# Reading an antibody interface with a TypA/BipA domain

The target, a TypA/BipA C-terminal domain-containing protein from rosids: MIDSHEIGFQVAFEDGSSTSYAIASSQERGQMFIGPGTEVYKGQIVGIHQRPGDLSLNVCKKKAATNVRSNKEQTVVLDTPLDYSLDDCIEYIQEDELVEVTPSSIRMCKNPKFAAAKKSR

The starting antibody Fv: VH: QVQLQESGAELMKPGASVKLSCKTSGYDSARYAMEWLKQRPGHGLEWVGEILPGLGYIKYNEKFKGRATFTADTSSNMAYMQLSSLTTEDSAIYYCARPLGPGQVYLGYWGQGTSVTVSS VL: DIVMTQSPSSLSVSAGEKVTLSCKSSQSLYASFFGKNYLAWYQQKPGQAPKLLIYGASTRDSGVPDRFTGSGSGTDFTLTISSVQAEDLAVYYCQNLDSSGMTFGAGTKLELK

Here is the predicted structure of the unmutated complex.
Amino acid sequence: MIDSHEIGFQVAFEDGSSTSYAIASSQERGQMFIGPGTEVYKGQIVGIHQRPGDLSLNVCKKKAATNVRSNKEQTVVLDTPLDYSLDDCIEYIQEDELVEVTPSSIRMCKNPKFAAAKKSR
Amino acid sequence: QVQLQESGAELMKPGASVKLSCKTSGYDSARYAMEWLKQRPGHGLEWVGEILPGLGYIKYNEKFKGRATFTADTSSNMAYMQLSSLTTEDSAIYYCARPLGPGQVYLGYWGQGTSVTVSS
Amino acid sequence: DIVMTQSPSSLSVSAGEKVTLSCKSSQSLYASFFGKNYLAWYQQKPGQAPKLLIYGASTRDSGVPDRFTGSGSGTDFTLTISSVQAEDLAVYYCQNLDSSGMTFGAGTKLELK
């Protein structure tokens, strides 16, 4: 049996709207589930992490104002986000994760009440 | 060319704090994690932790949590590690290192190491 | 946490000999979702910082001579030096990655007679 709980996720550090700057960096660390301009909340799973363990990162981070103009046309191509169904979410989540369903969205998140318990095994 | 230049040797007393620096050049420091490692004679390499300043991520090895603090200033290309409550067990060479690629963990670039000696 | 066991702890060989260094982990380092092993080998010569040799268990880093070959998957990994040269005097470390971070083996010291 392959141990499916070894899939790590990228997790939103805080509430906000994702930025092209942050997504460009985040996609270098695994497949994203969201694109730029997506409203996220703290603990939301926003992508796959390409190494073991969750990566809690600020997908809402903006490029520093002093660097906006000095960037020499470094165009970064953003990957197409991976689209998951509700059935996919249920298949992938672990006991410390939840699926949120709203009329307009299906999202996965970390359950903060279980975060420490996963390390006790 | 990617370069990591570490600060000079430190002679410290037990109970003090030390702040080590790593000056980076040749790459966008906000894009890559900076890894910190400890090497005691005869004890091999021990990971202290990592910082990804562009996305506000920091992770410490549990053995150093509460004593180690990572900071970075991407505008000056500086990364720092502060280690508090020093004991003689903290006498070691400390390295900063950068992965081969932004999301990778294989440490392709290393500073020259900073020797920290903690003695009475 | 993953325990890495390197063997032997040291060995002495003559130039030109083939050597095989072992690195074993207490848990699999193979990520089936990505099809990758999270295992690297480093060389540290006296007085120098470590140098990456092999990553992904078997991929040589740029500039590493082809006499260095990494192999293995899962829990058992080897580094083979097909014809040891004088400049290969070093300690060799394997490194894993798990959810707790990076862990290095205790190292194998290679000496030349």

The site combines a helical stretch, including Ser25, Glu28 and Arg29, with the run from Ile48 to Lys61 and residues near the N-terminus. Binder residues are marked VH or VL, and unmarked residues belong to the target. Numbering is sequential along each chain. All structures and binding outcomes here are predictions, with no measurements behind them.

## 1. VH Leu55→Ile

Does this edit make the antibody a weaker binder? No, it is predicted to be about equivalent, so the starting design remains the running best.

In CDR-H2, VH Leu55 packs against Ala22, Ser25 and Leu57 and shares a backbone hydrogen bond with Asn58. With isoleucine, the pose shifts: only the Leu57 contact survives, but the side chain meets target Leu55, and the VH Gly54 backbone bonds to Lys61. The gains appear to offset the losses.

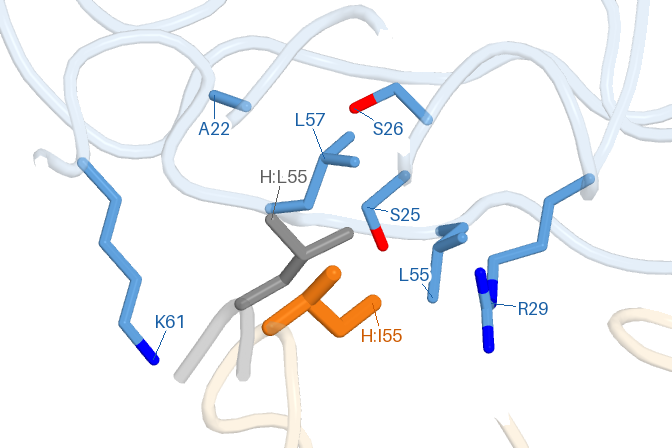
VH Leu55→Ile near Ala22, Ser25, Leu55 and Leu57, with the old side chain gray, the new one orange and target residues blue. These views use one predicted model apiece and draw its polar contacts as dashes; the discussion ignores those that don't recur across predictions.

## 2. VH Arg31→Tyr

Does this edit damage the interface? No, predicted binding likely holds, and the running best stands.

The CDR-H1 arginine forms a salt bridge with Glu28. Tyrosine, in a shifted pose, instead lies against Tyr21, Ala24 and Ser25, keeping the backbone hydrogen bond to Arg29. Packing can apparently stand in for the charge pair.

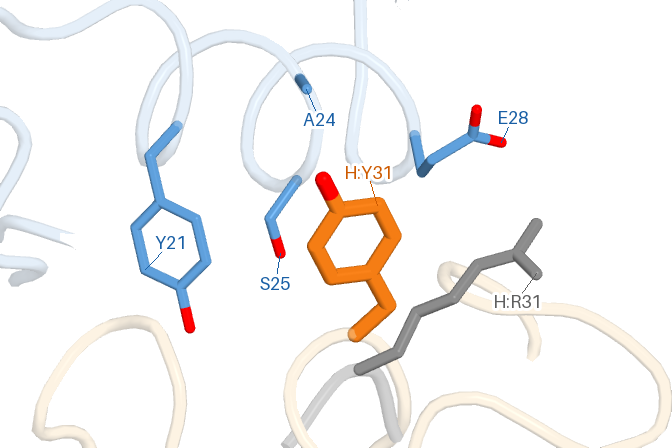
VH Arg31→Tyr beside Tyr21, Ala24, Ser25 and Glu28.

## 3. VH Gly54→Lys and VH Gly103→Leu

Is complex formation favoured or disfavoured by this pair? Strongly disfavoured in the prediction, and both glycines stay.

VH Gly54 in CDR-H2 only grazes Tyr21 and Lys61, while the backbone of VH Gly103 in CDR-H3 bonds to Gln50. The mutant yields no reliable pose. Lysine might repel Lys61, or leucine might crowd its loop, but neither edit can be singled out.

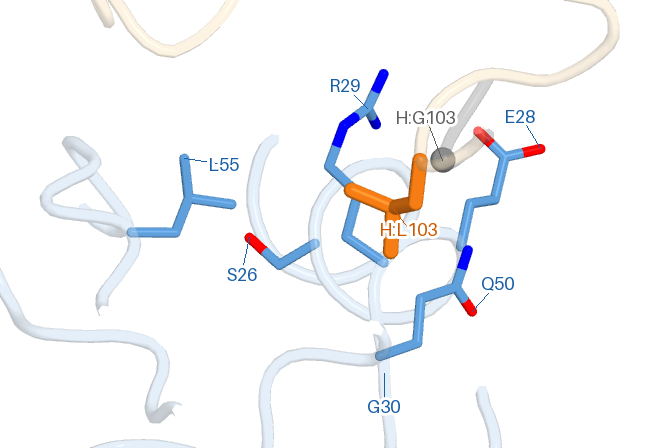
VH Gly103→Leu, laid onto the earlier design's pose, near Glu28, Arg29 and Gln50.

## 4. VL Ser32→Pro

Is this mutant a weaker binder? No, just comparable in the model, and the edit is not kept.

The CDR-L1 serine has no consistent contact with the target. Proline reaches Glu6, but this touch, probably peripheral, brings no evident benefit.

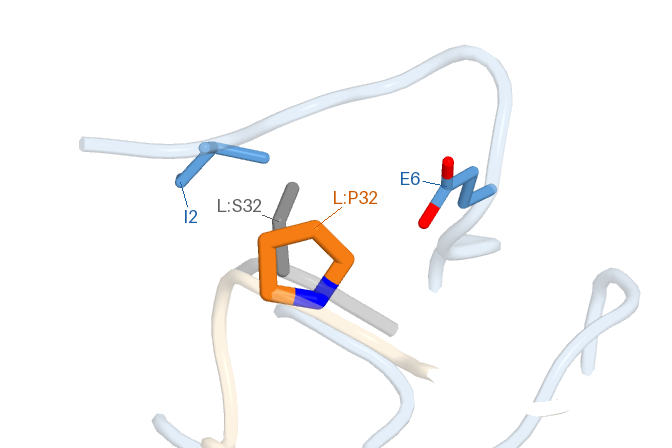
VL Ser32→Pro with Ile2 and Glu6.

## 5. VL Tyr38→Ile

Does the interface suffer from this edit? Yes, predicted binding suffers severely, so tyrosine stays.

This CDR-L1 tyrosine packs against Arg51 and Pro52 and hydrogen-bonds to the Gln50 backbone. With isoleucine, the complex cannot be placed with confidence. A short, branched side chain probably cannot replace the ring's broad face.

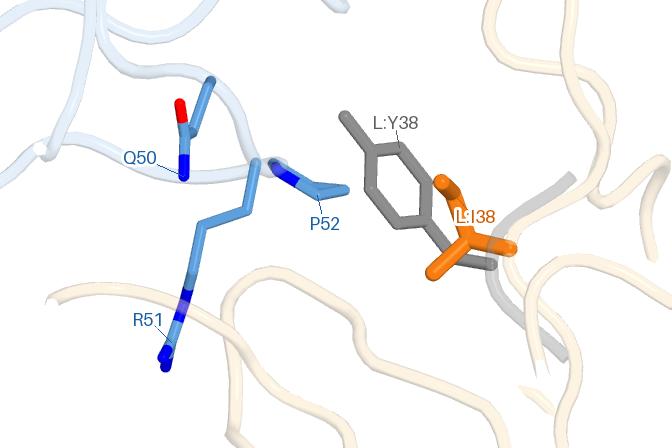
VL Tyr38→Ile, laid onto the earlier design's pose, beside Gln50, Arg51 and Pro52.

## 6. VH Val105→Ala

Does this edit favour or disfavour the complex? It is predicted to favour it, and the mutant becomes the running best.

Both residues pack against Arg51 from CDR-H3. Elsewhere, VL Phe33 gains Ile2 and VL Tyr38 loses Arg51. A smaller side chain may ease the fit, though the contacts do not clearly explain the gain.

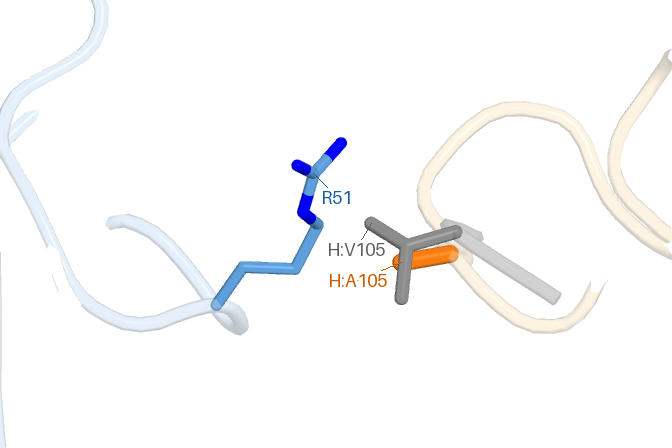
VH Val105→Ala next to Arg51.

## 7. VL Phe33→Tyr and VL Leu97→His

Do these edits weaken binding? No, the prediction is much the same, and neither is carried forward.

In CDR-L1, tyrosine keeps phenylalanine's packing with Ile2, Ile7 and Ile48 but loses a backbone hydrogen bond to Glu6. In CDR-L3, histidine retains Arg51 and gives up Pro52. VL Phe34 also trades Ile48 for Ile7. Together, the positions seem to tolerate some added polarity.

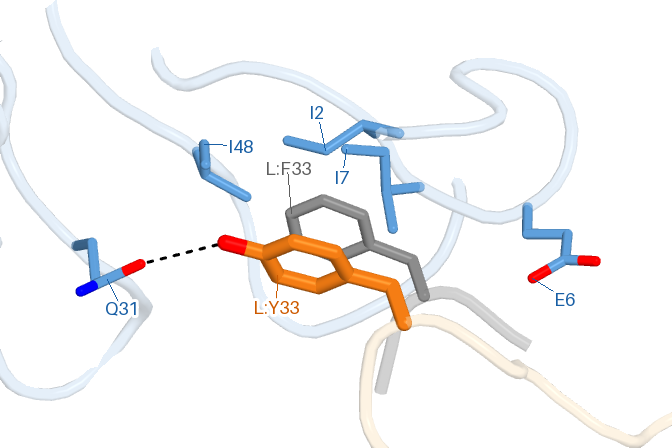
VL Phe33→Tyr among Ile2, Glu6, Ile7 and Ile48.

## 8. VL Phe34→Lys

Does this edit harm the interface? Yes, the computed loss is large, and the running best is unchanged.

The CDR-L1 phenylalanine rests against Ile48 and Gln50. Lysine keeps Gln50 and bonds to the His49 backbone, but loses Ile48. The new bond probably cannot repay removing a ring and bringing positive charge toward the loop bearing Arg51.

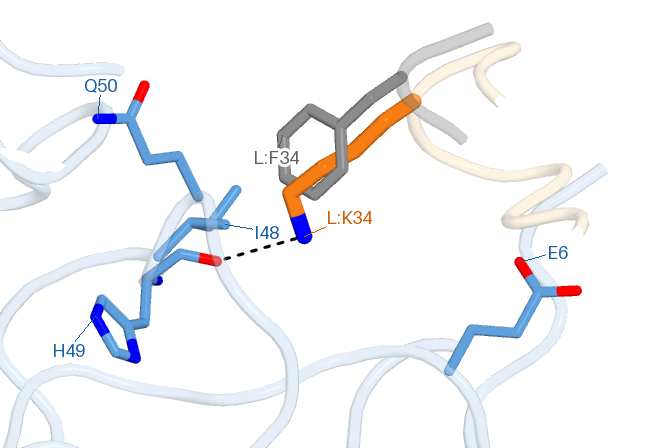
VL Phe34→Lys near Ile48, His49 and Gln50.

## 9. VL Phe34→Tyr

Is complex formation helped or hindered here? Helped, by prediction, and tyrosine joins VH Ala105 in the running best.

Tyrosine also leaves Ile48, but packs along Gln50, Arg51 and Pro52 and hydrogen-bonds to the backbones of Gly8, His49 and Arg51. VH Tyr57 gains Leu57, VL Tyr38 regains Arg51, and the VH Gly103 backbone bonds to Arg51. Against that, VH Glu50 loses its salt bridge with Arg51, and VL Leu97 loses Pro52. A ring with a hydroxyl, which can both donate and accept hydrogen bonds, seems well suited to this exposed backbone.

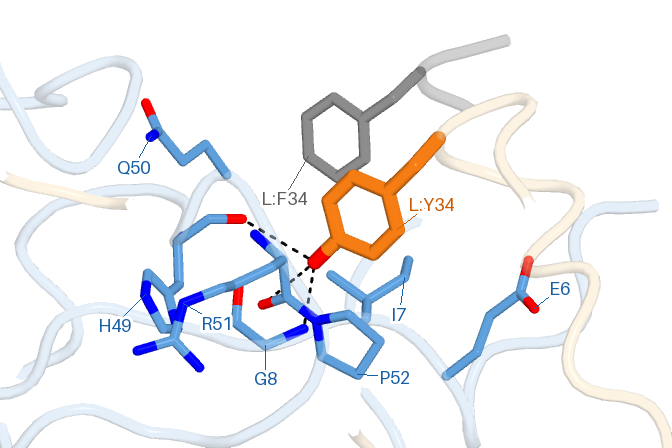
VL Phe34→Tyr with Gly8, His49, Gln50, Arg51 and Pro52.

## 10. VH Arg31→Glu and VH Gly56→Asp

Does this pair make a weaker binder? No, a stronger one is predicted, and both edits enter the running best.

Glutamate gives up the packing and salt bridge with Glu28 while preserving the backbone bond to Arg29. In CDR-H2, where glycine had no stable contact, aspartate packs against Asn58 and Lys61, hydrogen-bonding to the former and forming a salt bridge with the latter. These contacts offer a plausible explanation, but the edits are not tested separately.

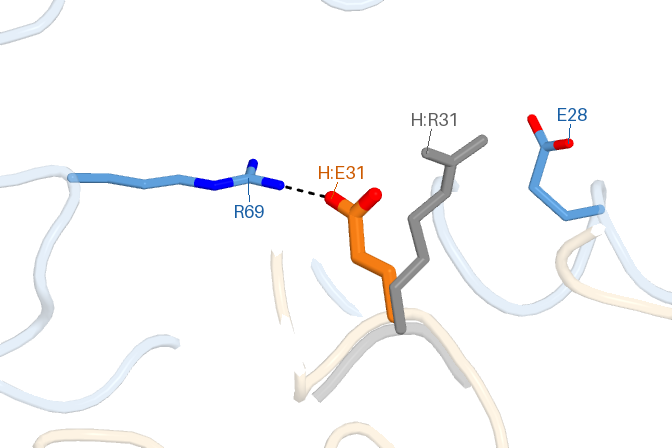
VH Arg31→Glu with Glu28 and Arg69.

## 11. VL Phe33→Leu

Is the interface damaged by this edit? No, modelled binding likely holds, though the running best keeps phenylalanine.

Leucine retains Ile7 but lets go of Ile48, and the VH Pro53 backbone loses its bond to Lys61. This greasy patch seems not to require an aromatic ring.

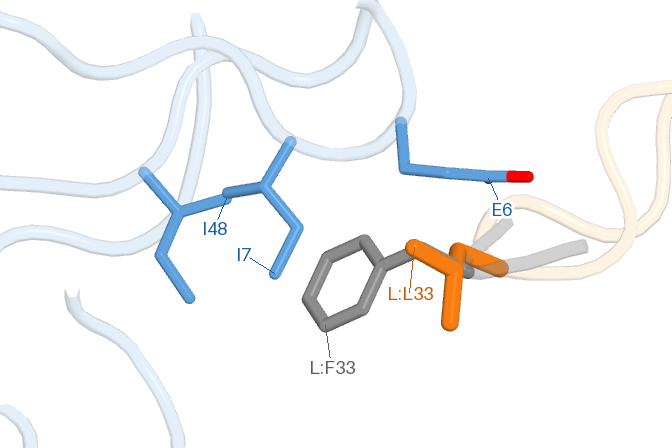
VL Phe33→Leu near Glu6, Ile7 and Ile48.

## 12. VH Glu31→Tyr and VH Leu52→Asn

Is the complex favoured or disfavoured by these edits? Heavily disfavoured in the model, and both are dropped.

Tyrosine adds packing with Ser25 and keeps the backbone bond to Arg29. In CDR-H2, leucine packs against Arg29, which asparagine hardly reaches. VH Tyr57 also loses Leu57, and VH Gly103 its bond to Arg51. Tyrosine was tolerated in mutant 2, casting suspicion on asparagine, but the background differs and losing glutamate may matter too.

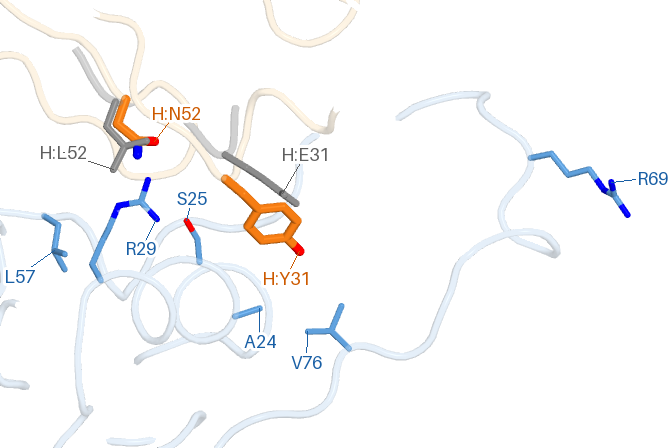
VH Glu31→Tyr and VH Leu52→Asn near Ala24, Ser25, Arg29 and Leu57.

## 13. VL Tyr30→Asp and VL Tyr38→Phe

Is binding weaker with this pair? No, it is predicted to be roughly equal, and the running best stands.

Neither residue at VL 30, in CDR-L1, holds a steady target contact. Phenylalanine loses the hydrogen bond to Gln50 but still packs against Arg51 and Pro52, while the VH Gln104 backbone gains a bond to Arg51. Alongside mutant 5, this suggests that the ring at VL 38 matters more than its hydroxyl.

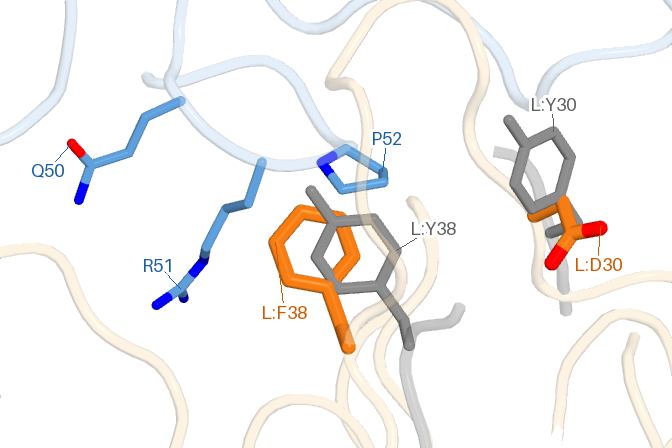
VL Tyr38→Phe and VL Tyr30→Asp, shown with Gln50, Arg51 and Pro52.

## 14. VH Ala105→Pro and VL Tyr38→Phe

Do these edits damage the interface? Yes, predicted binding likely suffers, and neither is kept.

Phenylalanine again keeps its packing and loses the Gln50 bond. Proline contacts Gln50 where alanine met Arg51. Backbone bonds from VH Pro102 to Arg29 and VH Gly103 to Arg51 vanish, while others form from VH Ala30 to Ser25 and VH Gln104 to Gln50. Rigid proline may distort CDR-H3, although phenylalanine was tolerated only alongside another edit and cannot be cleared.

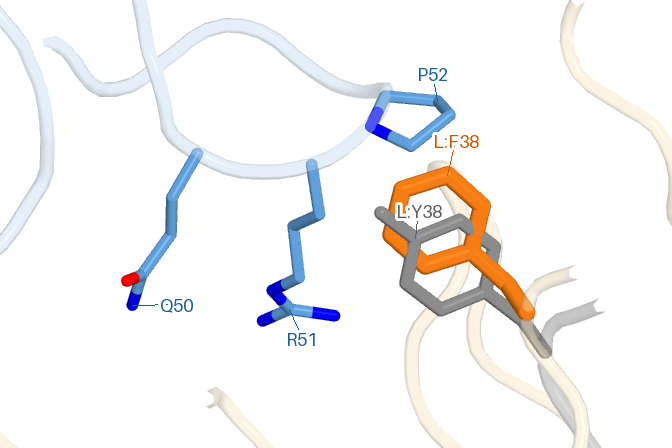
VL Tyr38→Phe beside Gln50, Arg51 and Pro52.

## What this target wants

The best design overall is mutant 10: VH: QVQLQESGAELMKPGASVKLSCKTSGYDSAEYAMEWLKQRPGHGLEWVGEILPGLDYIKYNEKFKGRATFTADTSSNMAYMQLSSLTTEDSAIYYCARPLGPGQAYLGYWGQGTSVTVSS VL: DIVMTQSPSSLSVSAGEKVTLSCKSSQSLYASFYGKNYLAWYQQKPGQAPKLLIYGASTRDSGVPDRFTGSGSGTDFTLTISSVQAEDLAVYYCQNLDSSGMTFGAGTKLELK

It carries VH Arg31→Glu, VH Gly56→Asp, VH Val105→Ala and VL Phe34→Tyr. Its predicted binding is far better than the start's, with moderate confidence in the interface.

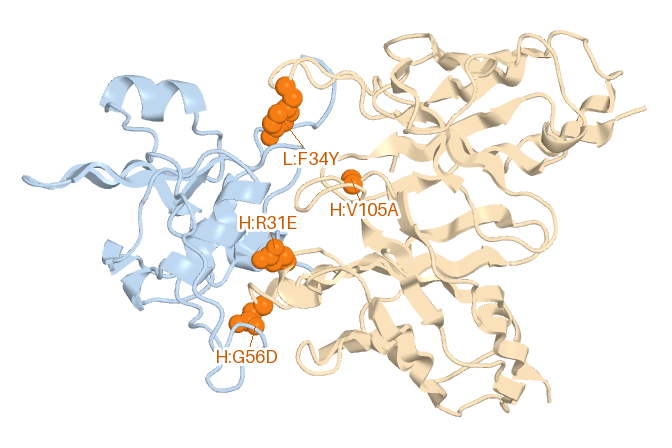
The whole final complex, with the target pale blue, the binder pale orange and side chains that differ from the start as orange spheres.

The predictions favour aromatic rings against the Gln50–Pro52 loop: tyrosine at VL 34, where it bonds to the backbone, and tyrosine or probably phenylalanine at VL 38. Nearby, they prefer small alanine at VH 105. Across the site, they support leucine at VH 52 against Arg29 and a hydrophobic residue at VH 55 against Leu57. Aspartate at VH 56, facing Asn58 and Lys61, is favoured together with glutamate at VH 31. VL 32 and VL 33 appear more forgiving.

The predictions argue against lysine at VL 34 and isoleucine at VL 38. They also warn, from paired edits only, against bulky replacements for VH Gly54 and VH Gly103, asparagine at VH 52 and proline at VH 105.